# Substitutions in a minibinder against an SRPBCC family protein

Target, a bacterial SRPBCC family protein: MKFSKEITINAPAEKVWDILAHKFTEVGSWARSIPHSVVNNEAQKVNNSPVGGRVCETSIGHISEEFIDYNEEGMTFSFKGVITSIMFSNVISTNTVEVIDENTSKVTVTPSIDLKVLGLLMYPLIRMSLSKTINEVLIDLKYFAENDRPSPEKLATQNNI

Starting design, a 63-residue minibinder: ESEAEKIFKELVKEAAKSKNPAIQELLFYLDRIFPDDDDGDDDDDEVYAYAIAMLRFFLKLDQ

This is the structural model for those sequences.
Amino acid sequence: MKFSKEITINAPAEKVWDILAHKFTEVGSWARSIPHSVVNNEAQKVNNSPVGGRVCETSIGHISEEFIDYNEEGMTFSFKGVITSIMFSNVISTNTVEVIDENTSKVTVTPSIDLKVLGLLMYPLIRMSLSKTINEVLIDLKYFAENDRPSPEKLATQNNI
Amino acid sequence: ESEAEKIFKELVKEAAKSKNPAIQELLFYLDRIFPDDDDGDDDDDEVYAYAIAMLRFFLKLDQ
């Protein structure tokens, strides 16, 4: 299973790239689906990446996201998701920032997942769930890049105890 | 609230008691698709029907 989601952000590409790549381990500060994130000191850097990876706290546990490709000049990277599932394997996400103009950029997220037999049975639910999660991350990224603060939806998740 | 939505909510409540990893992973996907705080949602009844079928299938196997 492989697909792409994109969003246009009213911010310079360099700013968006700084959030996504240079501050890779800070995703938990702006993404509503990631309450907490920290550097993964066990992950090796790839192609002069800022870090080797991150550990994200999610509703299904801690997920290690580790670079497998990184290109500073092209403003693109790929990471693998280290997760145990009976539905899927080989989780990869490719993230690209494109310059539209001085104050506008486009972000594309392309997940790739190998479905096991049980995952093929549940394919529509897995795809809808992943698509919604990626769209929310992109919406929160847009808000954060344009306003220099987390989205109201992200802040609401931090106040629910 | 549709009849499908009522059935779905009852099945989710039952499934939430299970320790089965497959059911827990299914519940994760369903929570992303149908969050509790999304009251005005125009969700397709076909998606509810599919979710109900999957919940019933896994709950039956869990017995």

The site centred on a helical stretch of the target, where Leu118, Leu121, Met122, Pro124, Leu125, Ile126 and Met128 formed a hydrophobic surface, followed by the polar Ser129, Lys132 and Thr133. Target loops added Ser59, Ile60 and Thr84 to Phe88. The binder's second helix contacted both the loops and the helical stretch, and its third helix lay against the hydrophobic surface.

All structures and changes in binding came from computer prediction, not from experiments. Each trial was compared with the parent, the best design up to that point. Substituted residues always belong to the binder, and the residues they contact belong to the target.

## Trial 1. L26A, Y29H, R32I, I33P

In the parent, Leu26 touched target Met122, and Tyr29 lay among Met87, Met122, Leu125, Ile126 and Ser129. Arg32 made polar contacts with Lys132, Thr133 and Glu136, while Ile33 rested on Leu125 and Met128. The variant, modelled in complex with the target, was seemingly a far weaker binder. It could not be placed reliably, so its contacts were unknown. Proline may have disrupted helix 2, although this trial did not separate the four substitutions.

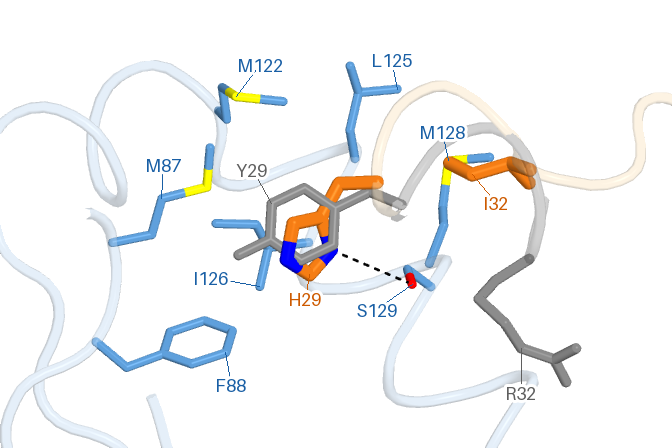
Y29H and R32I near target Met87, Met122, Leu125 and Ser129, with old side chains in gray, new ones in orange and target residues in blue. Each close-up shows one of several predicted models, with close polar atoms joined by dashes; the discussion ignores those that don't recur across predictions.

## Trial 2. L26W, I33T, Y50F, F58P

Leu26 and Phe58 shared target Met122, Ile33 and Tyr50 shared Leu125, and Tyr50 also hydrogen-bonded to the Leu121 backbone. Predicted binding went down sharply, and no dependable complex emerged. Losing the tyrosine hydroxyl and putting proline into helix 3 were plausible causes, though neither was tested alone.

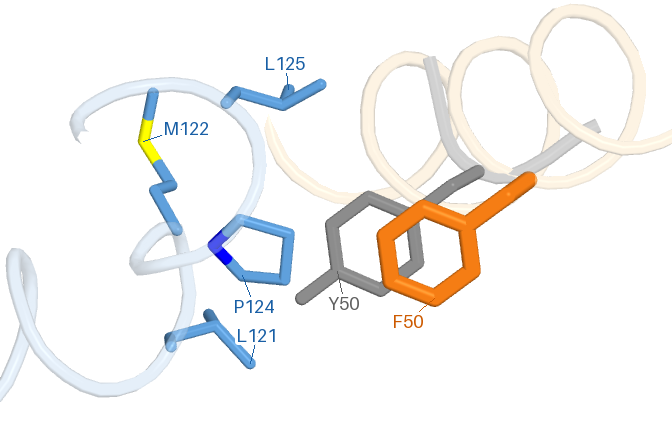
Y50F beside target Leu121, Pro124 and Leu125, with the variant laid onto the parent's pose.

## Trial 3. R32I

Arg32, in helix 2, touched target Ser129, hydrogen-bonded to Thr133 and formed a salt bridge with Glu136. Applied to this binder, R32I was predicted to be beneficial for binding, and the variant became the parent. Ile32 gave up the Thr133 and Glu136 interactions, kept a backbone hydrogen bond to Lys132 and packed against Ser129 and Lys132. Exposed polar pairs compete with water, so a compact nonpolar group against the lysine's carbon chain may have been worth more.

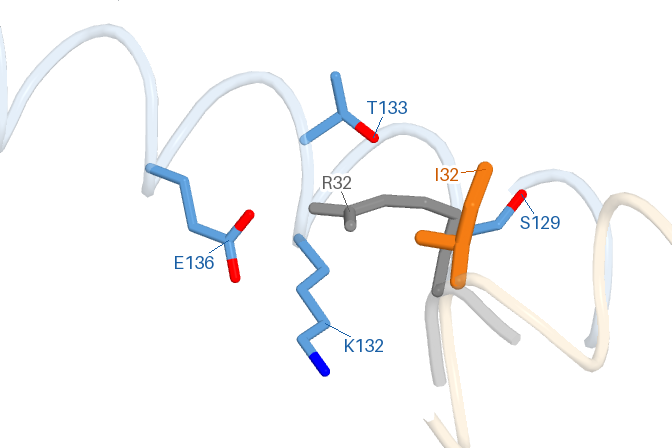
R32I with target Ser129, Lys132, Thr133 and Glu136.

## Trial 4. P21L, F28Y, M54L, F58Y

In helix 2, Pro21 grazed target Ile86 and Phe28 lay on target Ile60. In helix 3, Met54 met Leu121, and Phe58 met Leu118 and Met122. Modelled with the target, this variant appeared to bind much more weakly, and its position was uncertain. The two added hydroxyls may have suited their hydrophobic surroundings poorly, but the other substitutions could also have been responsible.

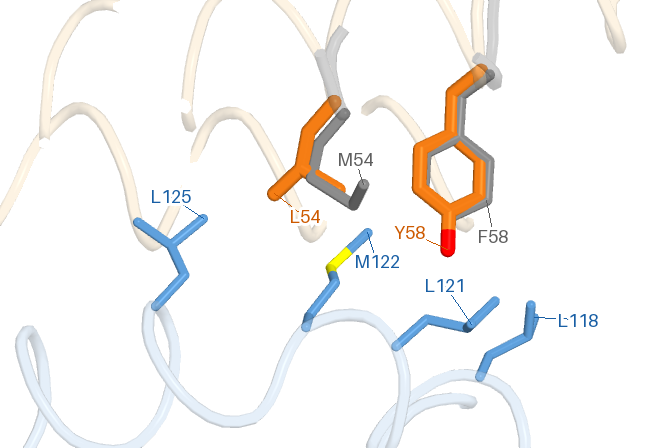
F58Y and M54L with target Leu118, Leu121, Met122 and Leu125.

## Trial 5. V47A

Val47, in helix 3, touched target Met128. With V47A, predicted binding stayed about the same, and the parent was retained. Ala47 still reached Met128, which suggested that valine's extra methyl groups contributed little.

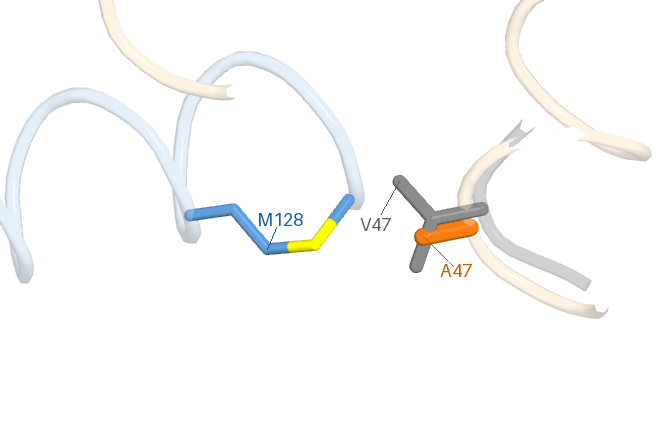
V47A beside target Met128.

## Trial 6. I33P

Ile33, in helix 2, sat against target Leu125, Met128 and Ser129. I33P was predicted to be highly detrimental to binding, and it left no trustworthy arrangement of the two chains. Proline lacks the amide hydrogen used in helical hydrogen bonding, so it probably distorted the helix as well as removing isoleucine's packing.

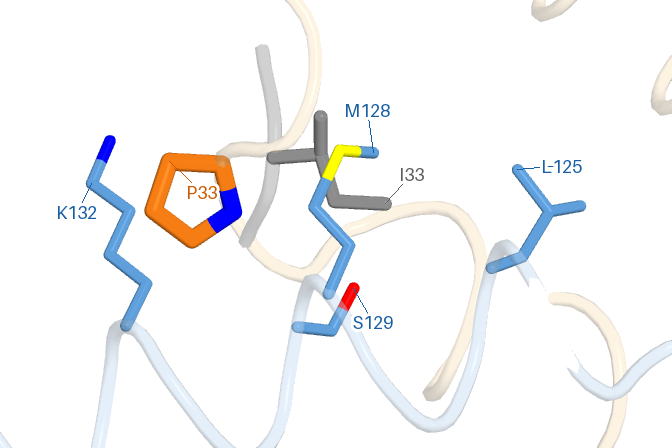
I33P with target Leu125, Met128, Ser129 and Lys132.

## Trial 7. A22S, E25I, Y50F, F58V

Ala22 lightly contacted target Ile86 and Met87, and Glu25 hydrogen-bonded to Ser85. Tyr50 bonded to the Leu121 backbone, while Phe58 covered Leu118 and Met122. The modelled variant was seemingly a far weaker binder, with no well-defined docking position. Removing two hydrogen-bonding groups and an aromatic ring may have loosened the hold of both helices at once.

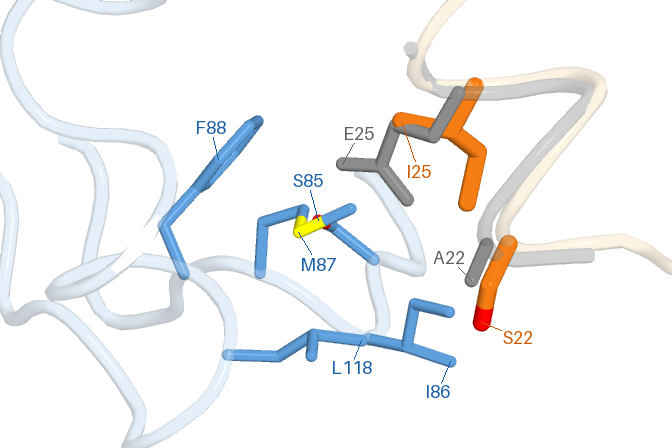
E25I and A22S near target Ser85, Ile86 and Met87, with the variant superimposed on the parent's pose.

## Trial 8. A22T, L26I, F28L, Y50L

Ala22 skimmed target Ile86 and Met87, Leu26 touched Met122, and Phe28 touched target Ile60. Tyr50 lay on Pro124 and Leu125 while bonding to the Leu121 backbone. Computed binding fell steeply.

Thr22 packed against Ile86, Ile26 reached Met87 and Met122, and Leu28 stayed on Ile60, but Leu50 kept only Pro124. Elsewhere, binder Tyr29 lost Met122 and Ser129, and binder Ile32 lost its packing on Lys132. Leucine's shorter reach and missing hydroxyl at position 50 offered one explanation, although that substitution was not isolated.

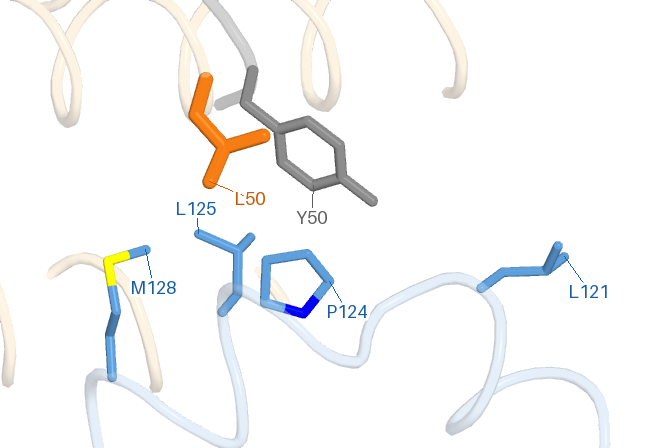
Y50L with target Leu121, Pro124, Leu125 and Met128.

## Trial 9. E25A, F28L, P35G, F57Y

Glu25 engaged target Ser85 and Met87, Phe28 met target Ile60, and Phe57 met Leu121. Pro35, in a loop, only brushed Lys132. Together the substitutions were predicted to be very harmful to binding, and the complex was too uncertain to show new contacts. Alanine could not make glutamate's hydrogen bond, and glycine may have loosened the loop, but their shares in the result were unknown.

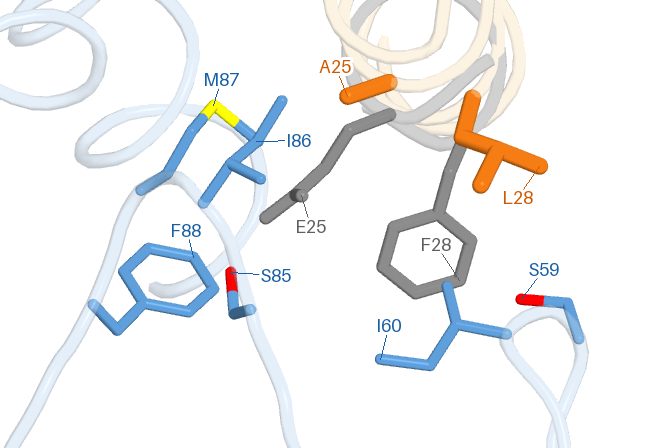
E25A and F28L with target Ser59, Ile60, Ser85 and Met87.

## Trial 10. P21Q, L26A, Y29H, Y48R

Pro21 made marginal contact with target Ile86, Leu26 touched Met122, and Tyr29 lay against Met87, Met122, Ile126 and Ser129. Tyr48, in helix 3, had no consistent partner on the target. The variant, modelled in the complex, was seemingly a stronger binder, and all four substitutions joined R32I in the parent.

Gln21 packed against Ile86, and Ala26 still reached Met122. His29 kept Ile126 and Ser129 and added a hydrogen bond to Ser129, while Arg48 made no lasting contact. Binder Glu25 gained Ile86 and binder Phe58 gained Met87, although binder Phe57 lost Leu121. Smaller side chains at 26 and 29 may have let the binder settle against the target loop, but no single substitution could be credited. L26A and Y29H had also been in trial 1, where I33P probably masked any benefit.

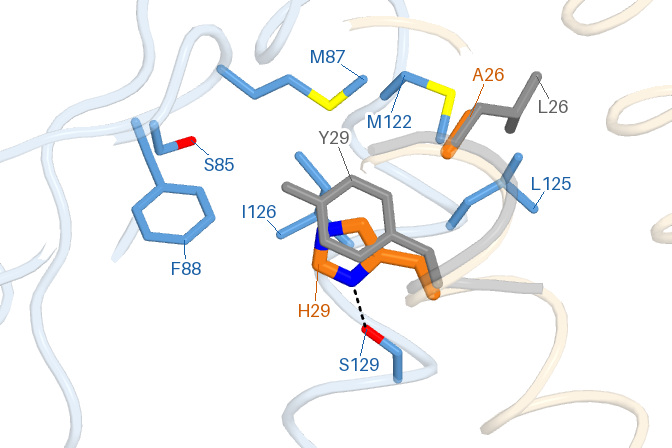
Y29H and L26A with target Met87, Met122, Ile126 and Ser129.

## Trial 11. Q21Y, Y50A, A51F, F58N

Gln21 touched target Ile86, Tyr50 engaged Leu121, Pro124 and Leu125, and Ala51 just reached Leu125. Phe58 spanned Met87, Leu118 and Met122. Predicted binding dropped a long way, and no reliable binding mode was found. Stripping two aromatic rings from helix 3 likely removed packing that a new ring at position 51 could not replace.

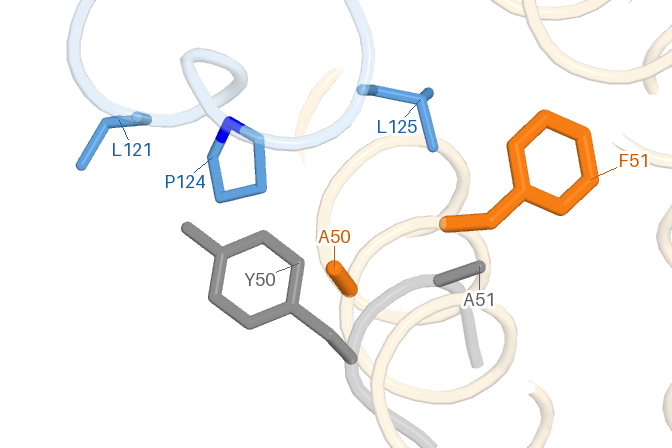
Y50A and A51F with target Leu121, Pro124 and Leu125.

## Trial 12. F28Q

Phe28, in helix 2, rested on Ile60 in a target loop. Applied to this parent, F28Q was predicted to be detrimental to binding. Gln28 still touched Ile60, so the difference probably lay in the kind of contact, a polar amide being a poorer partner for isoleucine than a broad nonpolar ring.

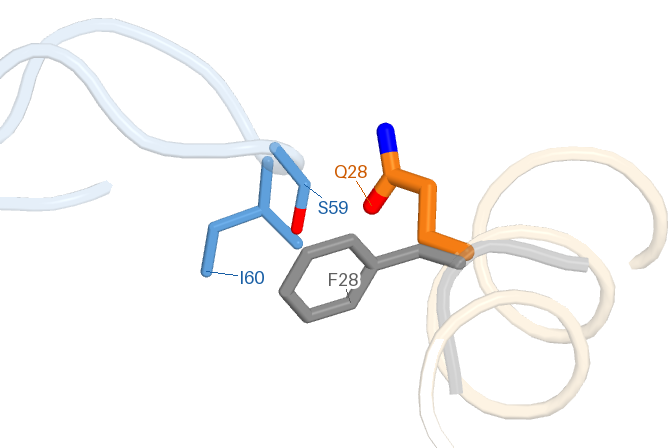
F28Q beside target Ser59 and Ile60.

## Trial 13. H29I

His29 touched target Ile126 and hydrogen-bonded to Ser129. The modelled H29I variant was seemingly no different as a binder, so histidine was kept. Ile29 packed against Met122, Leu125 and Ile126, while binder Ala26 lost Met122. The added hydrophobic contact may have roughly offset the lost hydrogen bond.

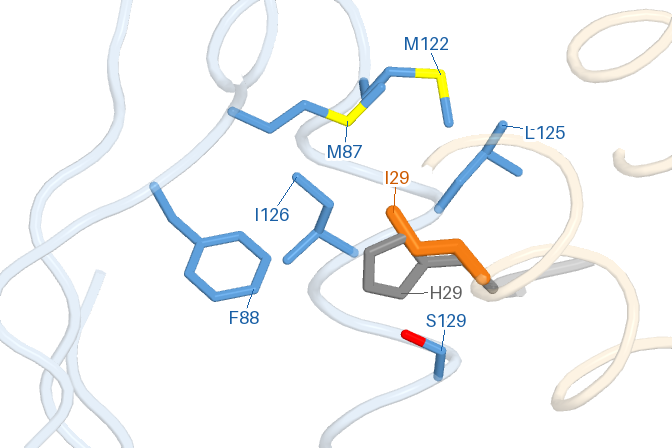
H29I with target Met122, Leu125, Ile126 and Ser129.

## Trial 14. V47A

Val47 still lay against target Met128 in the current parent. Expected binding essentially stayed put with V47A, which was not carried forward. As in trial 5, alanine preserved the contact, suggesting that a small side chain sufficed in either background.

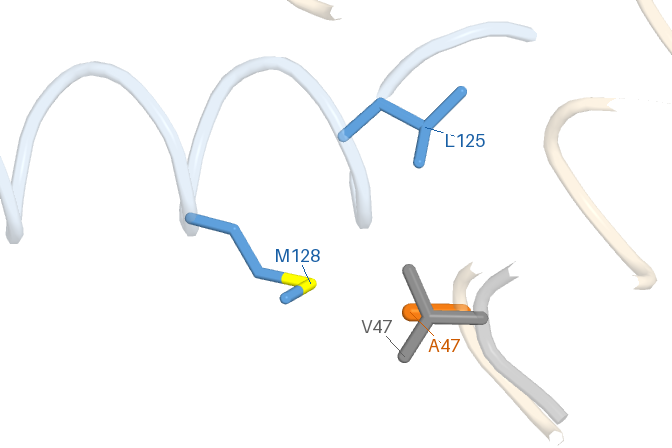
V47A with target Leu125 and Met128.

## Trial 15. I33P

Ile33 continued to contact target Leu125, Met128 and Ser129. I33P was predicted to be severely detrimental to binding, and the binder could not be docked with confidence. The substitutions from trial 10 apparently did not compensate for the likely damage to helix 2 and its packing.

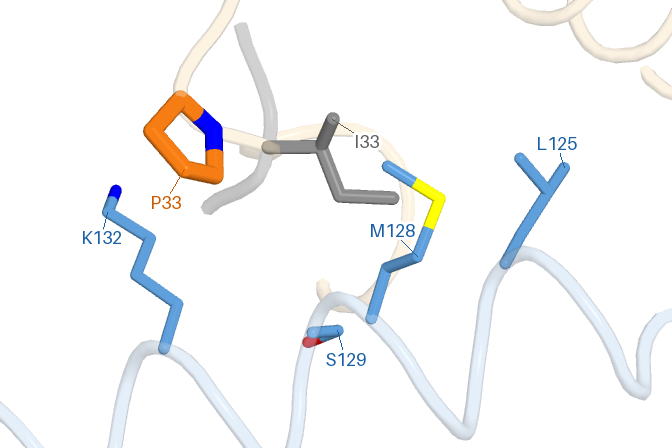
I33P near target Leu125, Met128, Ser129 and Lys132.

## Trial 16. V47Y

Val47 had target Met128 as its only partner. Modelled with the target, the V47Y variant seemed to bind about as well as the parent, which was retained. Tyr47 reached Pro124, Leu125 and Met128, and binder Ala51 gained Leu125, but binder Phe58 lost Leu118. The gains and the loss may have cancelled, or packing at position 47 may simply have mattered little.

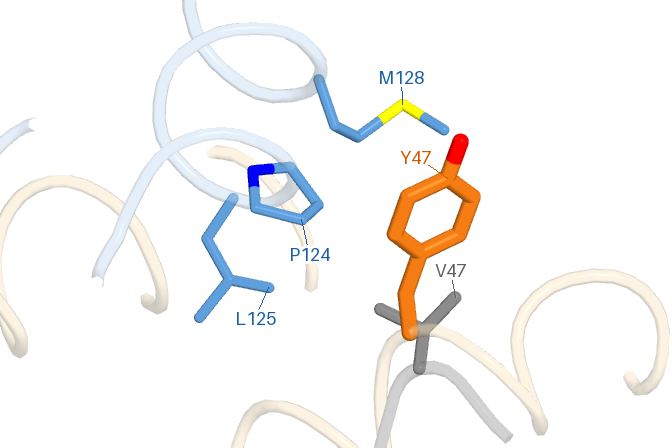
V47Y with target Pro124, Leu125 and Met128.

## The final design and what the target wants

The best design came from trial 10 and carried P21Q, L26A, Y29H, R32I and Y48R. It was predicted to bind far better than the starting design, and its interface was modelled with confidence.

Final sequence: ESEAEKIFKELVKEAAKSKNQAIQEALFHLDIIFPDDDDGDDDDDEVRAYAIAMLRFFLKLDQ

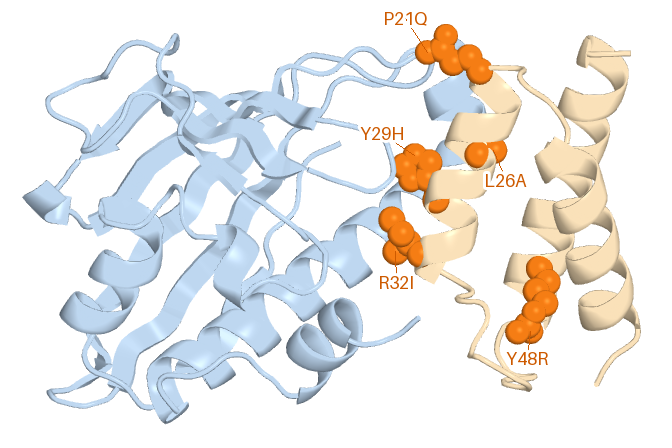
The whole final complex, with the target in pale blue, the binder in pale orange and side chains that differ from the start as orange spheres.

On binder helix 2, the predictions favored nonpolar side chains at three positions: Phe28 against target Ile60, Ile32 against Ser129 and Lys132, and Ile33 against Leu125 and Met128. Each was supported by a single substitution, although at 33 the only such comparison was with proline. Position 29 accepted either histidine bonding to Ser129 or isoleucine packing on the hydrophobic surface. Binder Gln21, Ala26, His29 and Arg48 were favored as a group.

The best design also kept Glu25 bonded to target Ser85 and the Ile86 backbone, and the untested Leu30 on target Leu125. On binder helix 3, Tyr50 supplied a ring and a hydrogen bond to the target's Leu121 backbone, while Met54 and Phe58 covered the patch around target Met122. Every variant altered at 25, 50, 54 or 58 fared far worse, but always with other substitutions present. Position 47 tolerated alanine, valine and tyrosine alike.

The predictions argued against proline at 33, glutamine in place of the ring at 28, and replacing Tyr50 and Phe58 together. They also preferred compact packing to a salt bridge at position 32.